# Nanobody changes at the NirD interface

The binder covered a patch of loops and strands on an archaeal nitrite reductase small subunit, NirD, where hydrophobic side chains lay among polar ones. Every structure and binding outcome below was computed, not measured.

Target sequence: MVFIEVCSRYEIDKDSSKFININNKELALFNIDNEFFAVDNTCPHQGGSLSEGEIHQEEVTCPLHCWMFNIKSGQCLNIPSIKVKTYKIKVENEKILVDL

Starting nanobody: QVQLVESGGGLVQPGGSLRLSCAASGFTVSDYPMYWVRQAPGKGPEWLSHMFLDGSRTKYTDSVKGRFTISRDNAKNTLYLQMNSLKPDDTAVYYCVAQDVENIRIDYWGQGTQVTVSS

Modelled complex:
Amino acid sequence: MVFIEVCSRYEIDKDSSKFININNKELALFNIDNEFFAVDNTCPHQGGSLSEGEIHQEEVTCPLHCWMFNIKSGQCLNIPSIKVKTYKIKVENEKILVDL
Amino acid sequence: QVQLVESGGGLVQPGGSLRLSCAASGFTVSDYPMYWVRQAPGKGPEWLSHMFLDGSRTKYTDSVKGRFTISRDNAKNTLYLQMNSLKPDDTAVYYCVAQDVENIRIDYWGQGTQVTVSS
Repeated sequence: MVFIEVCSRYEIDKDSSKFININNKELALFNIDNEFFAVDNTCPHQGGSLSEGEIHQEEVTCPLHCWMFNIKSGQCLNIPSIKVKTYKIKVENEKILVDL
Repeated sequence: QVQLVESGGGLVQPGGSLRLSCAASGFTVSDYPMYWVRQAPGKGPEWLSHMFLDGSRTKYTDSVKGRFTISRDNAKNTLYLQMNSLKPDDTAVYYCVAQDVENIRIDYWGQGTQVTVSS
């Protein structure tokens, strides 16, 4: 388990997201009601960017073709057998750290 | 072969109604997620409504919520879009779309049906 600092918690407003590229991994970081979550940024359908998707409650909709994912679990709602990878997060000293 | 054939479009006055049909063949409509998408002249596609696999959940974009209703008839293997309270801004080509669950990068599109809302 190796936590790597990716940004300050203040770089992601409530109910919004941020794209992070670190160690050759593209992540979408989400602030949902002041809790932080990270998933793979690339939608497995056709490569849409989940950090650019519309957020509603705990769900993000890929902007290309409307695949919806639960941000906490990574599960695709359109095709439940599909999941994006989720990452463990902790917040220390106002910094967001991700276990890659 | 998966095929989707839309019908039911036409010219209608503002405030009117239309029901679009999408006849599916080559797959069962309950096995793939299905959508209605429209494209107005000079604009990108707008994904209006989604019929989830189990049919217990549907989703609508804000611009059509409360006016349009997606449904399906598994016995006829057909998806529907009931469009009420039509506005000139609803003028577009309407497409039925199915997403392949085995080859998740493949989407199937029908030919589209023109809807024109004008006085």

Numbering is sequential along each chain, with no antibody scheme, and residues belong to the binder unless marked as NirD's. Each step was applied to the baseline, the best design up to that point.

## The CDR1 and CDR2 face

Step 1 made p.Leu53Asp/p.Asp100Val. Leu53 in CDR2 had grazed NirD Asn78 and Pro80, and Asp100 in CDR3 had grazed NirD Ile79. The predicted affinity trailed the baseline's by far. No reliable pose emerged, and such light contacts did not explain the loss.

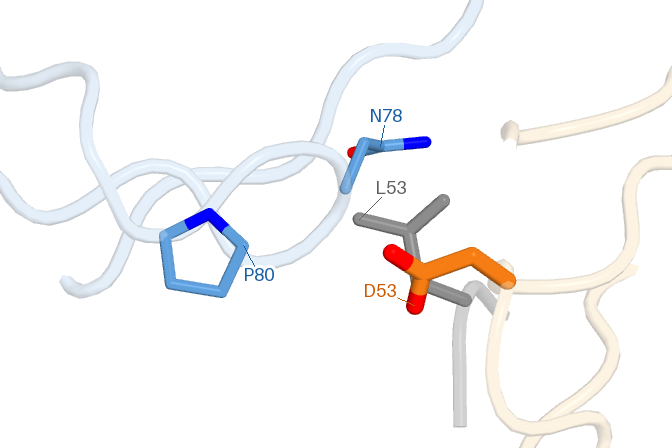
Change p.Leu53Asp near NirD Asn78 and Pro80, with the old side chain gray, the new one orange and target residues blue. Only one of the repeated predictions is pictured each time, with dashes for its possible hydrogen bonds; some don't hold up in repeat predictions, and the text doesn't count them.

Step 2, p.Tyr35Asn/p.Phe52Tyr, replaced a CDR1 tyrosine hydrogen-bonded to NirD Asn78 and a CDR2 ring resting on NirD Met68 and Leu77. The pair strongly disfavored modelled binding and left the placement uncertain. Shrinking position 35 may have opened a gap, or the added hydroxyl at 52 may have suited its nonpolar neighbors poorly.

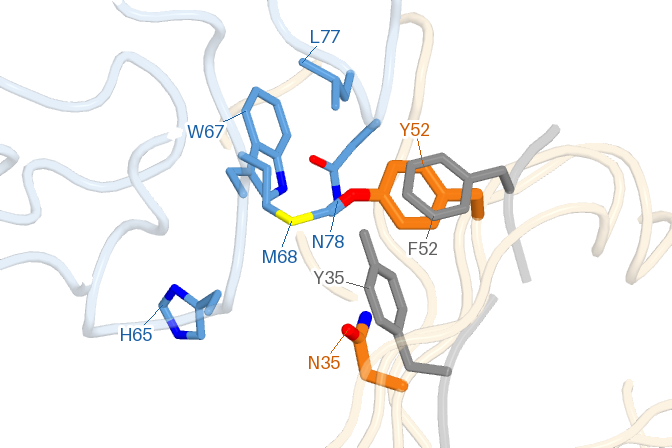
Changes p.Tyr35Asn/p.Phe52Tyr with NirD Trp67, Met68, Leu77 and Asn78.

Step 3, p.Phe52Glu/p.Arg57Lys, changed the same ring along with Arg57, the CDR2 salt-bridge partner of NirD Glu59. Judged against the baseline, it conferred greatly diminished predicted binding. The pose was unresolved. A carboxylate beside hydrophobic residues was one plausible cost, and lysine's shorter reach another.

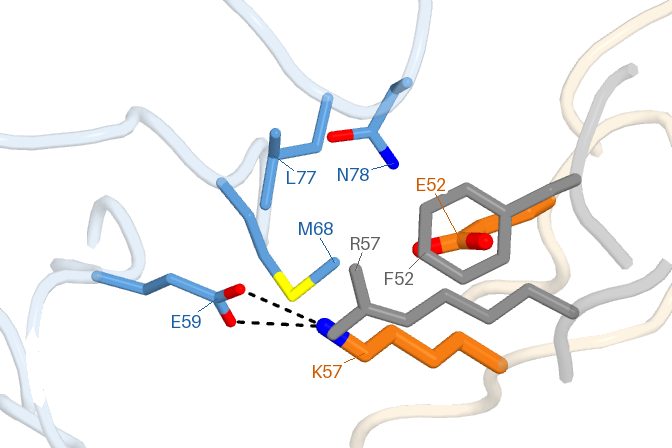
Changes p.Phe52Glu/p.Arg57Lys with NirD Glu59, Met68 and Leu77.

## CDR3 and the CDR2 rim

Step 4, p.Leu53Ile/p.Ile104Gln, altered the peripheral leucine and a CDR3 isoleucine nestled against NirD Pro44, Trp67 and Ile82. This variant's computed binding was far weaker than the baseline's. No dependable complex formed, perhaps because a polar amide matched that hydrophobic cluster badly.

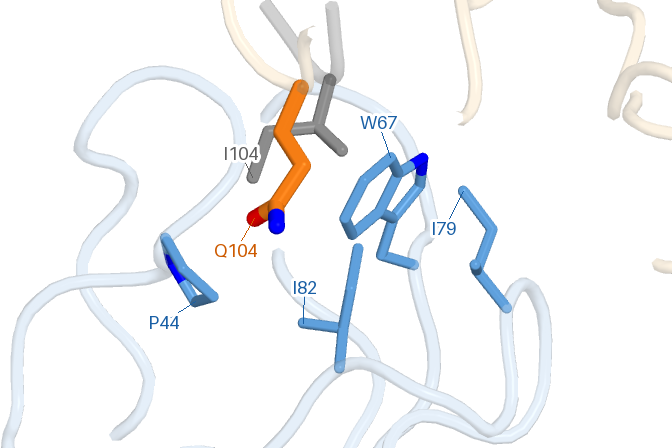
Change p.Ile104Gln among NirD Pro44, Trp67, Ile79 and Ile82.

Step 5 tried p.Gln99Leu/p.Arg105Asp in CDR3. Gln99 had lain against NirD Trp67 and hydrogen-bonded to it, while Arg105 had a backbone hydrogen bond with NirD Gln46. Binding dropped steeply, per the model, with no trustworthy pose. Leucine's lack of a polar group or the charge reversal at 105 could have been responsible.

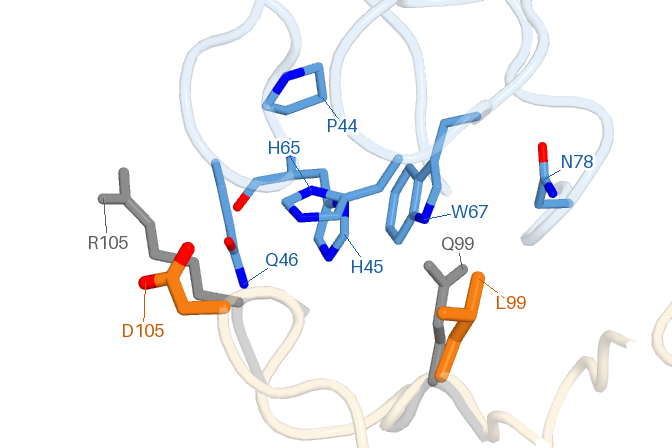
Changes p.Gln99Leu/p.Arg105Asp with NirD His45, Gln46 and Trp67.

Step 6, p.Leu53Trp/p.Asp107Gln, enlarged the residue skirting NirD Asn78 and Pro80 and neutralized a CDR3 aspartate hydrogen-bonded to NirD His45. The prediction, in short, was much worse binding. The nanobody could not be placed securely; tryptophan may have crowded the rim, or the histidine may have preferred a carboxylate partner.

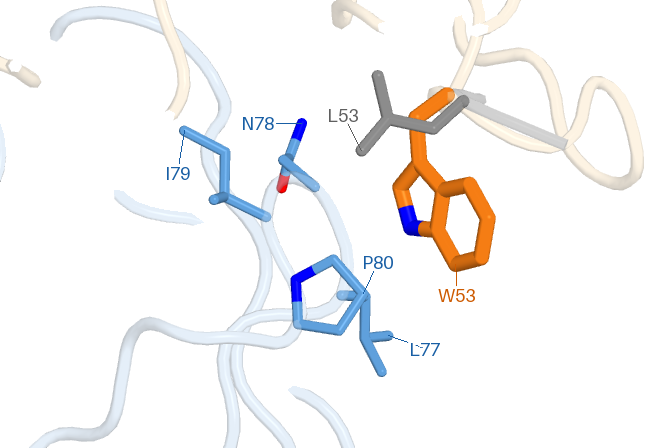
Change p.Leu53Trp beside NirD Leu77, Asn78, Ile79 and Pro80.

Step 7 made p.Arg57Leu/p.Lys59Asn in CDR2. Arg57 had paired with NirD Glu59, while Lys59 had hydrogen-bonded to NirD Thr61 and leaned on NirD Met68. Expected affinity fell far short of the baseline's. No clear pose remained, possibly because leucine could not keep the salt bridge.

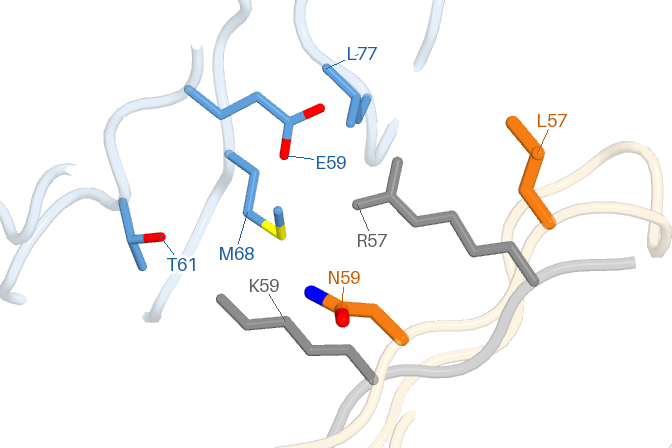
Changes p.Arg57Leu/p.Lys59Asn with NirD Glu59, Thr61 and Met68.

Step 8, p.Leu53Asp/p.Asp100Lys, revisited the residues that brushed the NirD loop from Asn78 to Pro80. Applied to the baseline, it heavily disfavored predicted binding and gave no settled pose. Asp53, shared with step 1, was a suspect, but both steps also removed Asp100.

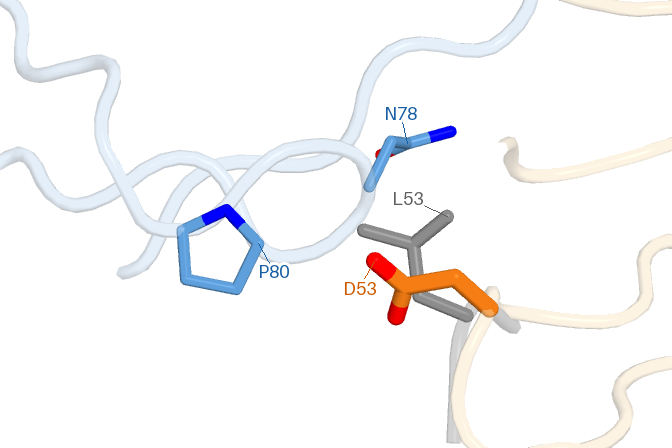
Change p.Leu53Asp near NirD Asn78 and Pro80, with the variant overlaid on the earlier design's pose.

Step 9, p.Arg57Lys/p.Ile104Leu, kept the charge facing NirD Glu59 and the hydrophobicity facing NirD Pro44, Trp67 and Ile82. It conferred sharply reduced modelled binding. The lack of a credible pose suggested that exact shape mattered at one or both positions.

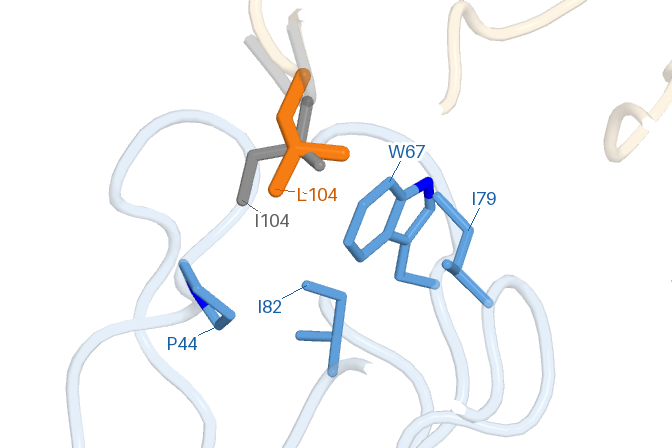
Change p.Ile104Leu among NirD Pro44, Trp67, Ile79 and Ile82.

Step 10, p.Val101Ile/p.Ile104Trp, enlarged CDR3's Val101, which had rested on NirD Ile79, and the isoleucine beside NirD Trp67. The variant's predicted binding was much weaker than the baseline's. Its placement was doubtful, perhaps because the extra bulk did not fit.

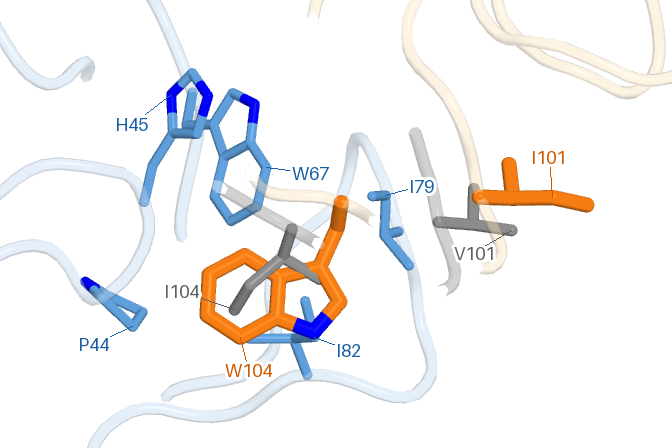
Changes p.Val101Ile/p.Ile104Trp with NirD Pro44, Trp67, Ile79 and Ile82.

Step 11 tried p.Asp100Trp/p.Val101Tyr, where the aspartate had skimmed NirD Ile79 and the valine had pressed against it. Computed binding plunged, and no convincing complex appeared. Adjacent large rings may have clashed with the target or reshaped CDR3. The starting design remained the baseline.

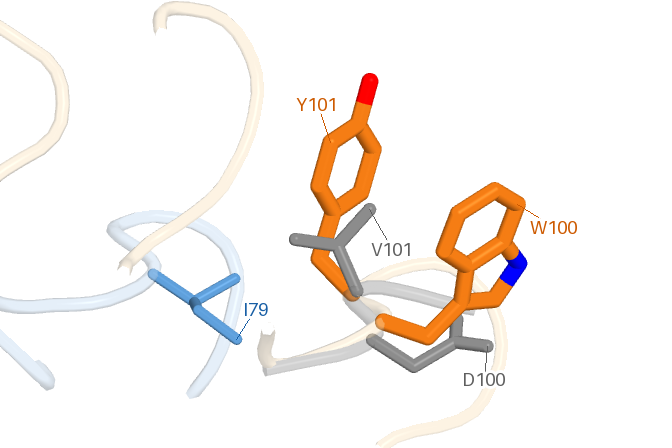
Changes p.Asp100Trp/p.Val101Tyr beside NirD Ile79.

## CDR2 against NirD Met68 and Leu77

Step 12 made p.Phe52Met/p.Lys59Val. Phe52 had covered NirD Met68 and Leu77, and Lys59 had reached NirD Thr61 and Met68. The short version was better predicted binding, and this became the baseline.

Met52 lay against NirD Leu77 and Val59 against NirD Met68. The hydrogen bond to NirD Thr61 disappeared, as did the packing of CDR2's His50 against NirD Asn78. Flexible methionine may have fitted more easily, or valine may have avoided the cost of partly burying a charge, but neither change was tested alone.

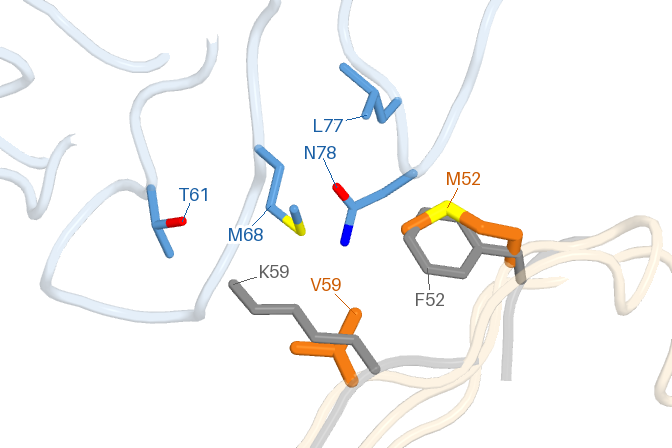
Changes p.Phe52Met/p.Lys59Val with NirD Thr61, Met68, Leu77 and Asn78.

## CDR1 and CDR3 around NirD Trp67

Step 13, p.Pro33Lys/p.Asp107Asn, replaced a CDR1 proline touching NirD Ile79 and the aspartate now hydrogen-bonded to NirD His45 and Gln46. Predicted affinity lagged far behind the new baseline's, with no firm pose. A long, charged lysine may have been unwelcome beside isoleucine, or losing the charge at 107, as in step 6, may have mattered.

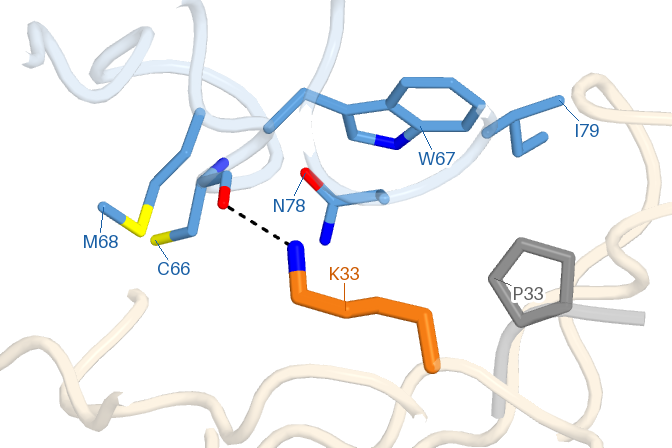
Change p.Pro33Lys near NirD Trp67, Asn78 and Ile79.

Step 14, p.Leu53Ile/p.Ile104Trp, changed the leucine near NirD Pro80 and the isoleucine against NirD Pro44, Trp67 and Ile82. It strongly disfavored computed binding, leaving the contacts undefined. As in step 10, tryptophan may have been too large for position 104.

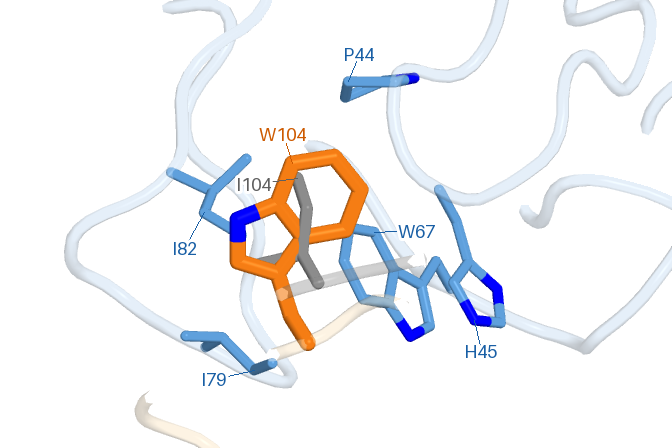
Change p.Ile104Trp among NirD Pro44, His45, Trp67 and Ile82.

Step 15, p.Gln99Phe/p.Ile104Pro, replaced the glutamine hydrogen-bonded to NirD Trp67 and the isoleucine packed against that same ring. Judged against the baseline, it conferred diminished predicted binding and was not kept.

Phe99 met NirD His45 and Trp67 but lacked the hydrogen bond. Pro104 retained NirD Trp67 and Ile82, lost NirD Pro44 and made a backbone hydrogen bond with NirD His45. Pro33 gained contact with NirD Asn78, and Tyr35 touched NirD Cys66 and hydrogen-bonded to its backbone. These additions apparently failed to offset the lost interactions or proline's constraint on the loop.

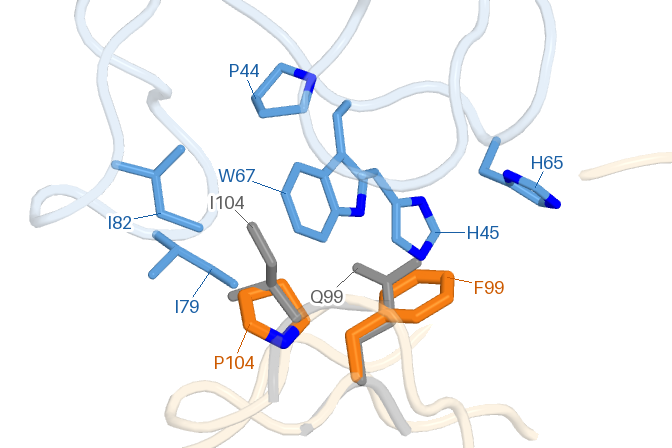
Changes p.Gln99Phe/p.Ile104Pro with NirD Pro44, His45, Trp67 and Ile82.

Step 16, p.Tyr35Asn/p.Val101Leu, altered the hydrogen-bond partner of NirD Asn78 and the valine on NirD Ile79. This variant's modelled binding was far weaker than the baseline's, and its pose was unreliable. Losing the ring at 35 was a possible cause shared with step 2, though the larger leucine could also have interfered.

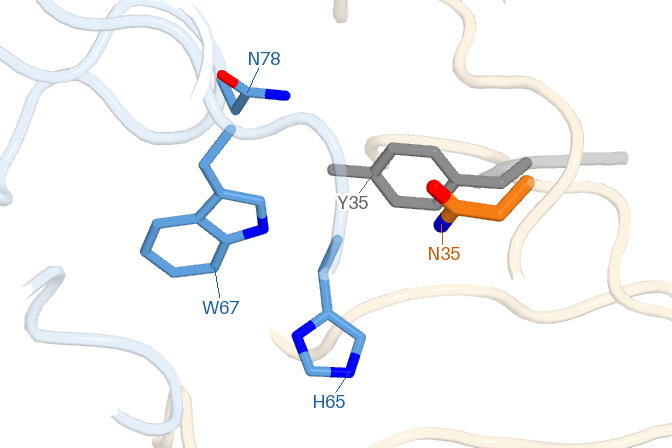
Change p.Tyr35Asn near NirD His65, Trp67 and Asn78.

Step 17 tried p.Tyr35Phe/p.Gln99Asn, removing the hydroxyl from the tyrosine hydrogen-bonded to NirD Asn78 and shortening the glutamine hydrogen-bonded to NirD Trp67. Binding rose greatly, per the model, and both changes joined the baseline.

Phe35 and Asn99 each packed against NirD Trp67, without the former hydrogen bonds. Pro33 gained contact with NirD Trp67 and Asn78, and Ile104 with NirD His45, while framework Trp47 lost NirD Cys66. Modest trimming may have let the binder settle more closely around the target's tryptophan, although the credit could not be divided between the changes.

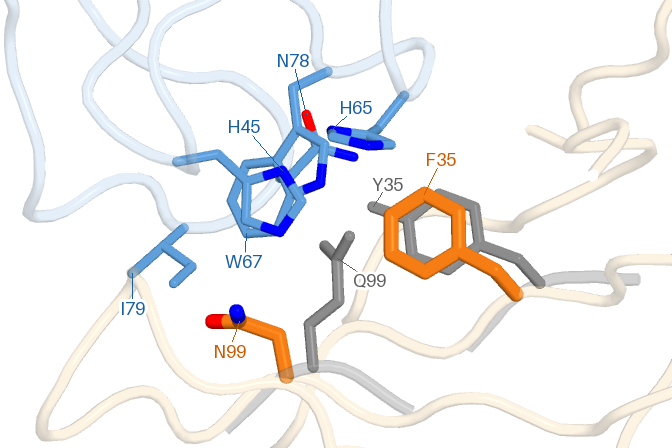
Changes p.Tyr35Phe/p.Gln99Asn with NirD His45, Trp67 and Asn78.

Step 18 made p.Ile104Asn/p.Arg105Ser. Ile104 by then touched NirD Pro44, His45, Trp67, Ile79 and Ile82, and Arg105 kept its backbone hydrogen bond with NirD Gln46. In brief, binding was predicted to be far worse, and the baseline stood. No secure pose emerged, plausibly because asparagine served the hydrophobic cluster poorly, though losing arginine may have contributed.

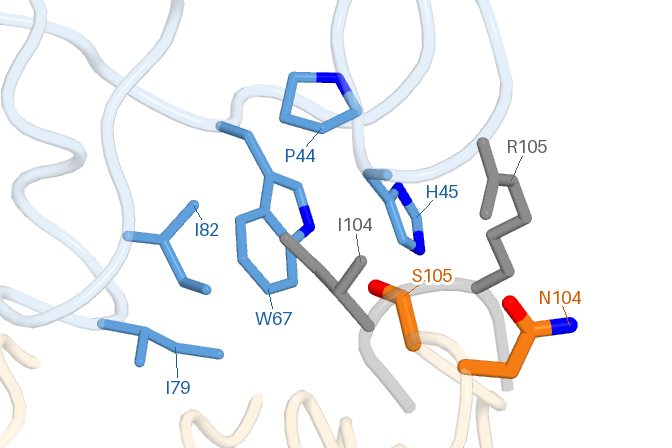
Changes p.Ile104Asn/p.Arg105Ser near NirD Pro44, His45, Trp67 and Ile82, with the variant overlaid on the earlier design's pose.

## The whole interface

The best design carried p.Tyr35Phe/p.Phe52Met/p.Lys59Val/p.Gln99Asn, from steps 12 and 17. It had a confidently modelled interface and far better predicted binding than the start.

Final nanobody: QVQLVESGGGLVQPGGSLRLSCAASGFTVSDYPMFWVRQAPGKGPEWLSHMMLDGSRTVYTDSVKGRFTISRDNAKNTLYLQMNSLKPDDTAVYYCVANDVENIRIDYWGQGTQVTVSS

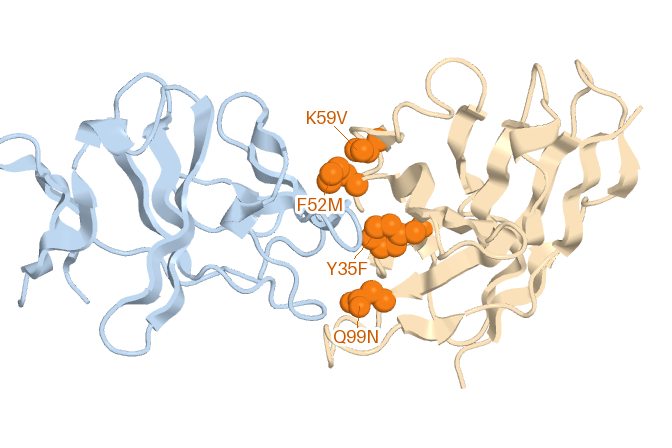
The final complex, with NirD pale blue, the nanobody pale orange and side chains that differ from the start as orange spheres.

The predictions favored close packing around NirD Trp67, supplied by compact Pro33, aromatic Phe35, the short amide of Asn99 and branched, hydrophobic Ile104. Nonpolar Met52, Val59 and Val101 covered NirD Leu77, Met68 and Ile79, respectively. Trp47 rested on NirD His65, while His50 touched NirD Met68 and hydrogen-bonded to NirD Asn78. Other polar links completed the site: positive Arg57 with NirD Glu59, acidic Asp107 with NirD His45 and Gln46, and a backbone hydrogen bond between Arg105 and NirD Gln46.

The predictions disfavored variants that replaced Ile104, Arg57, Arg105 or Asp107, removed the ring at 35, put charge at 33 or 52, made 99 hydrophobic, enlarged 101, or disturbed the lightly engaged Leu53 and Asp100. Because all changes came in pairs, these cautions applied to combinations and did not establish any single residue as essential.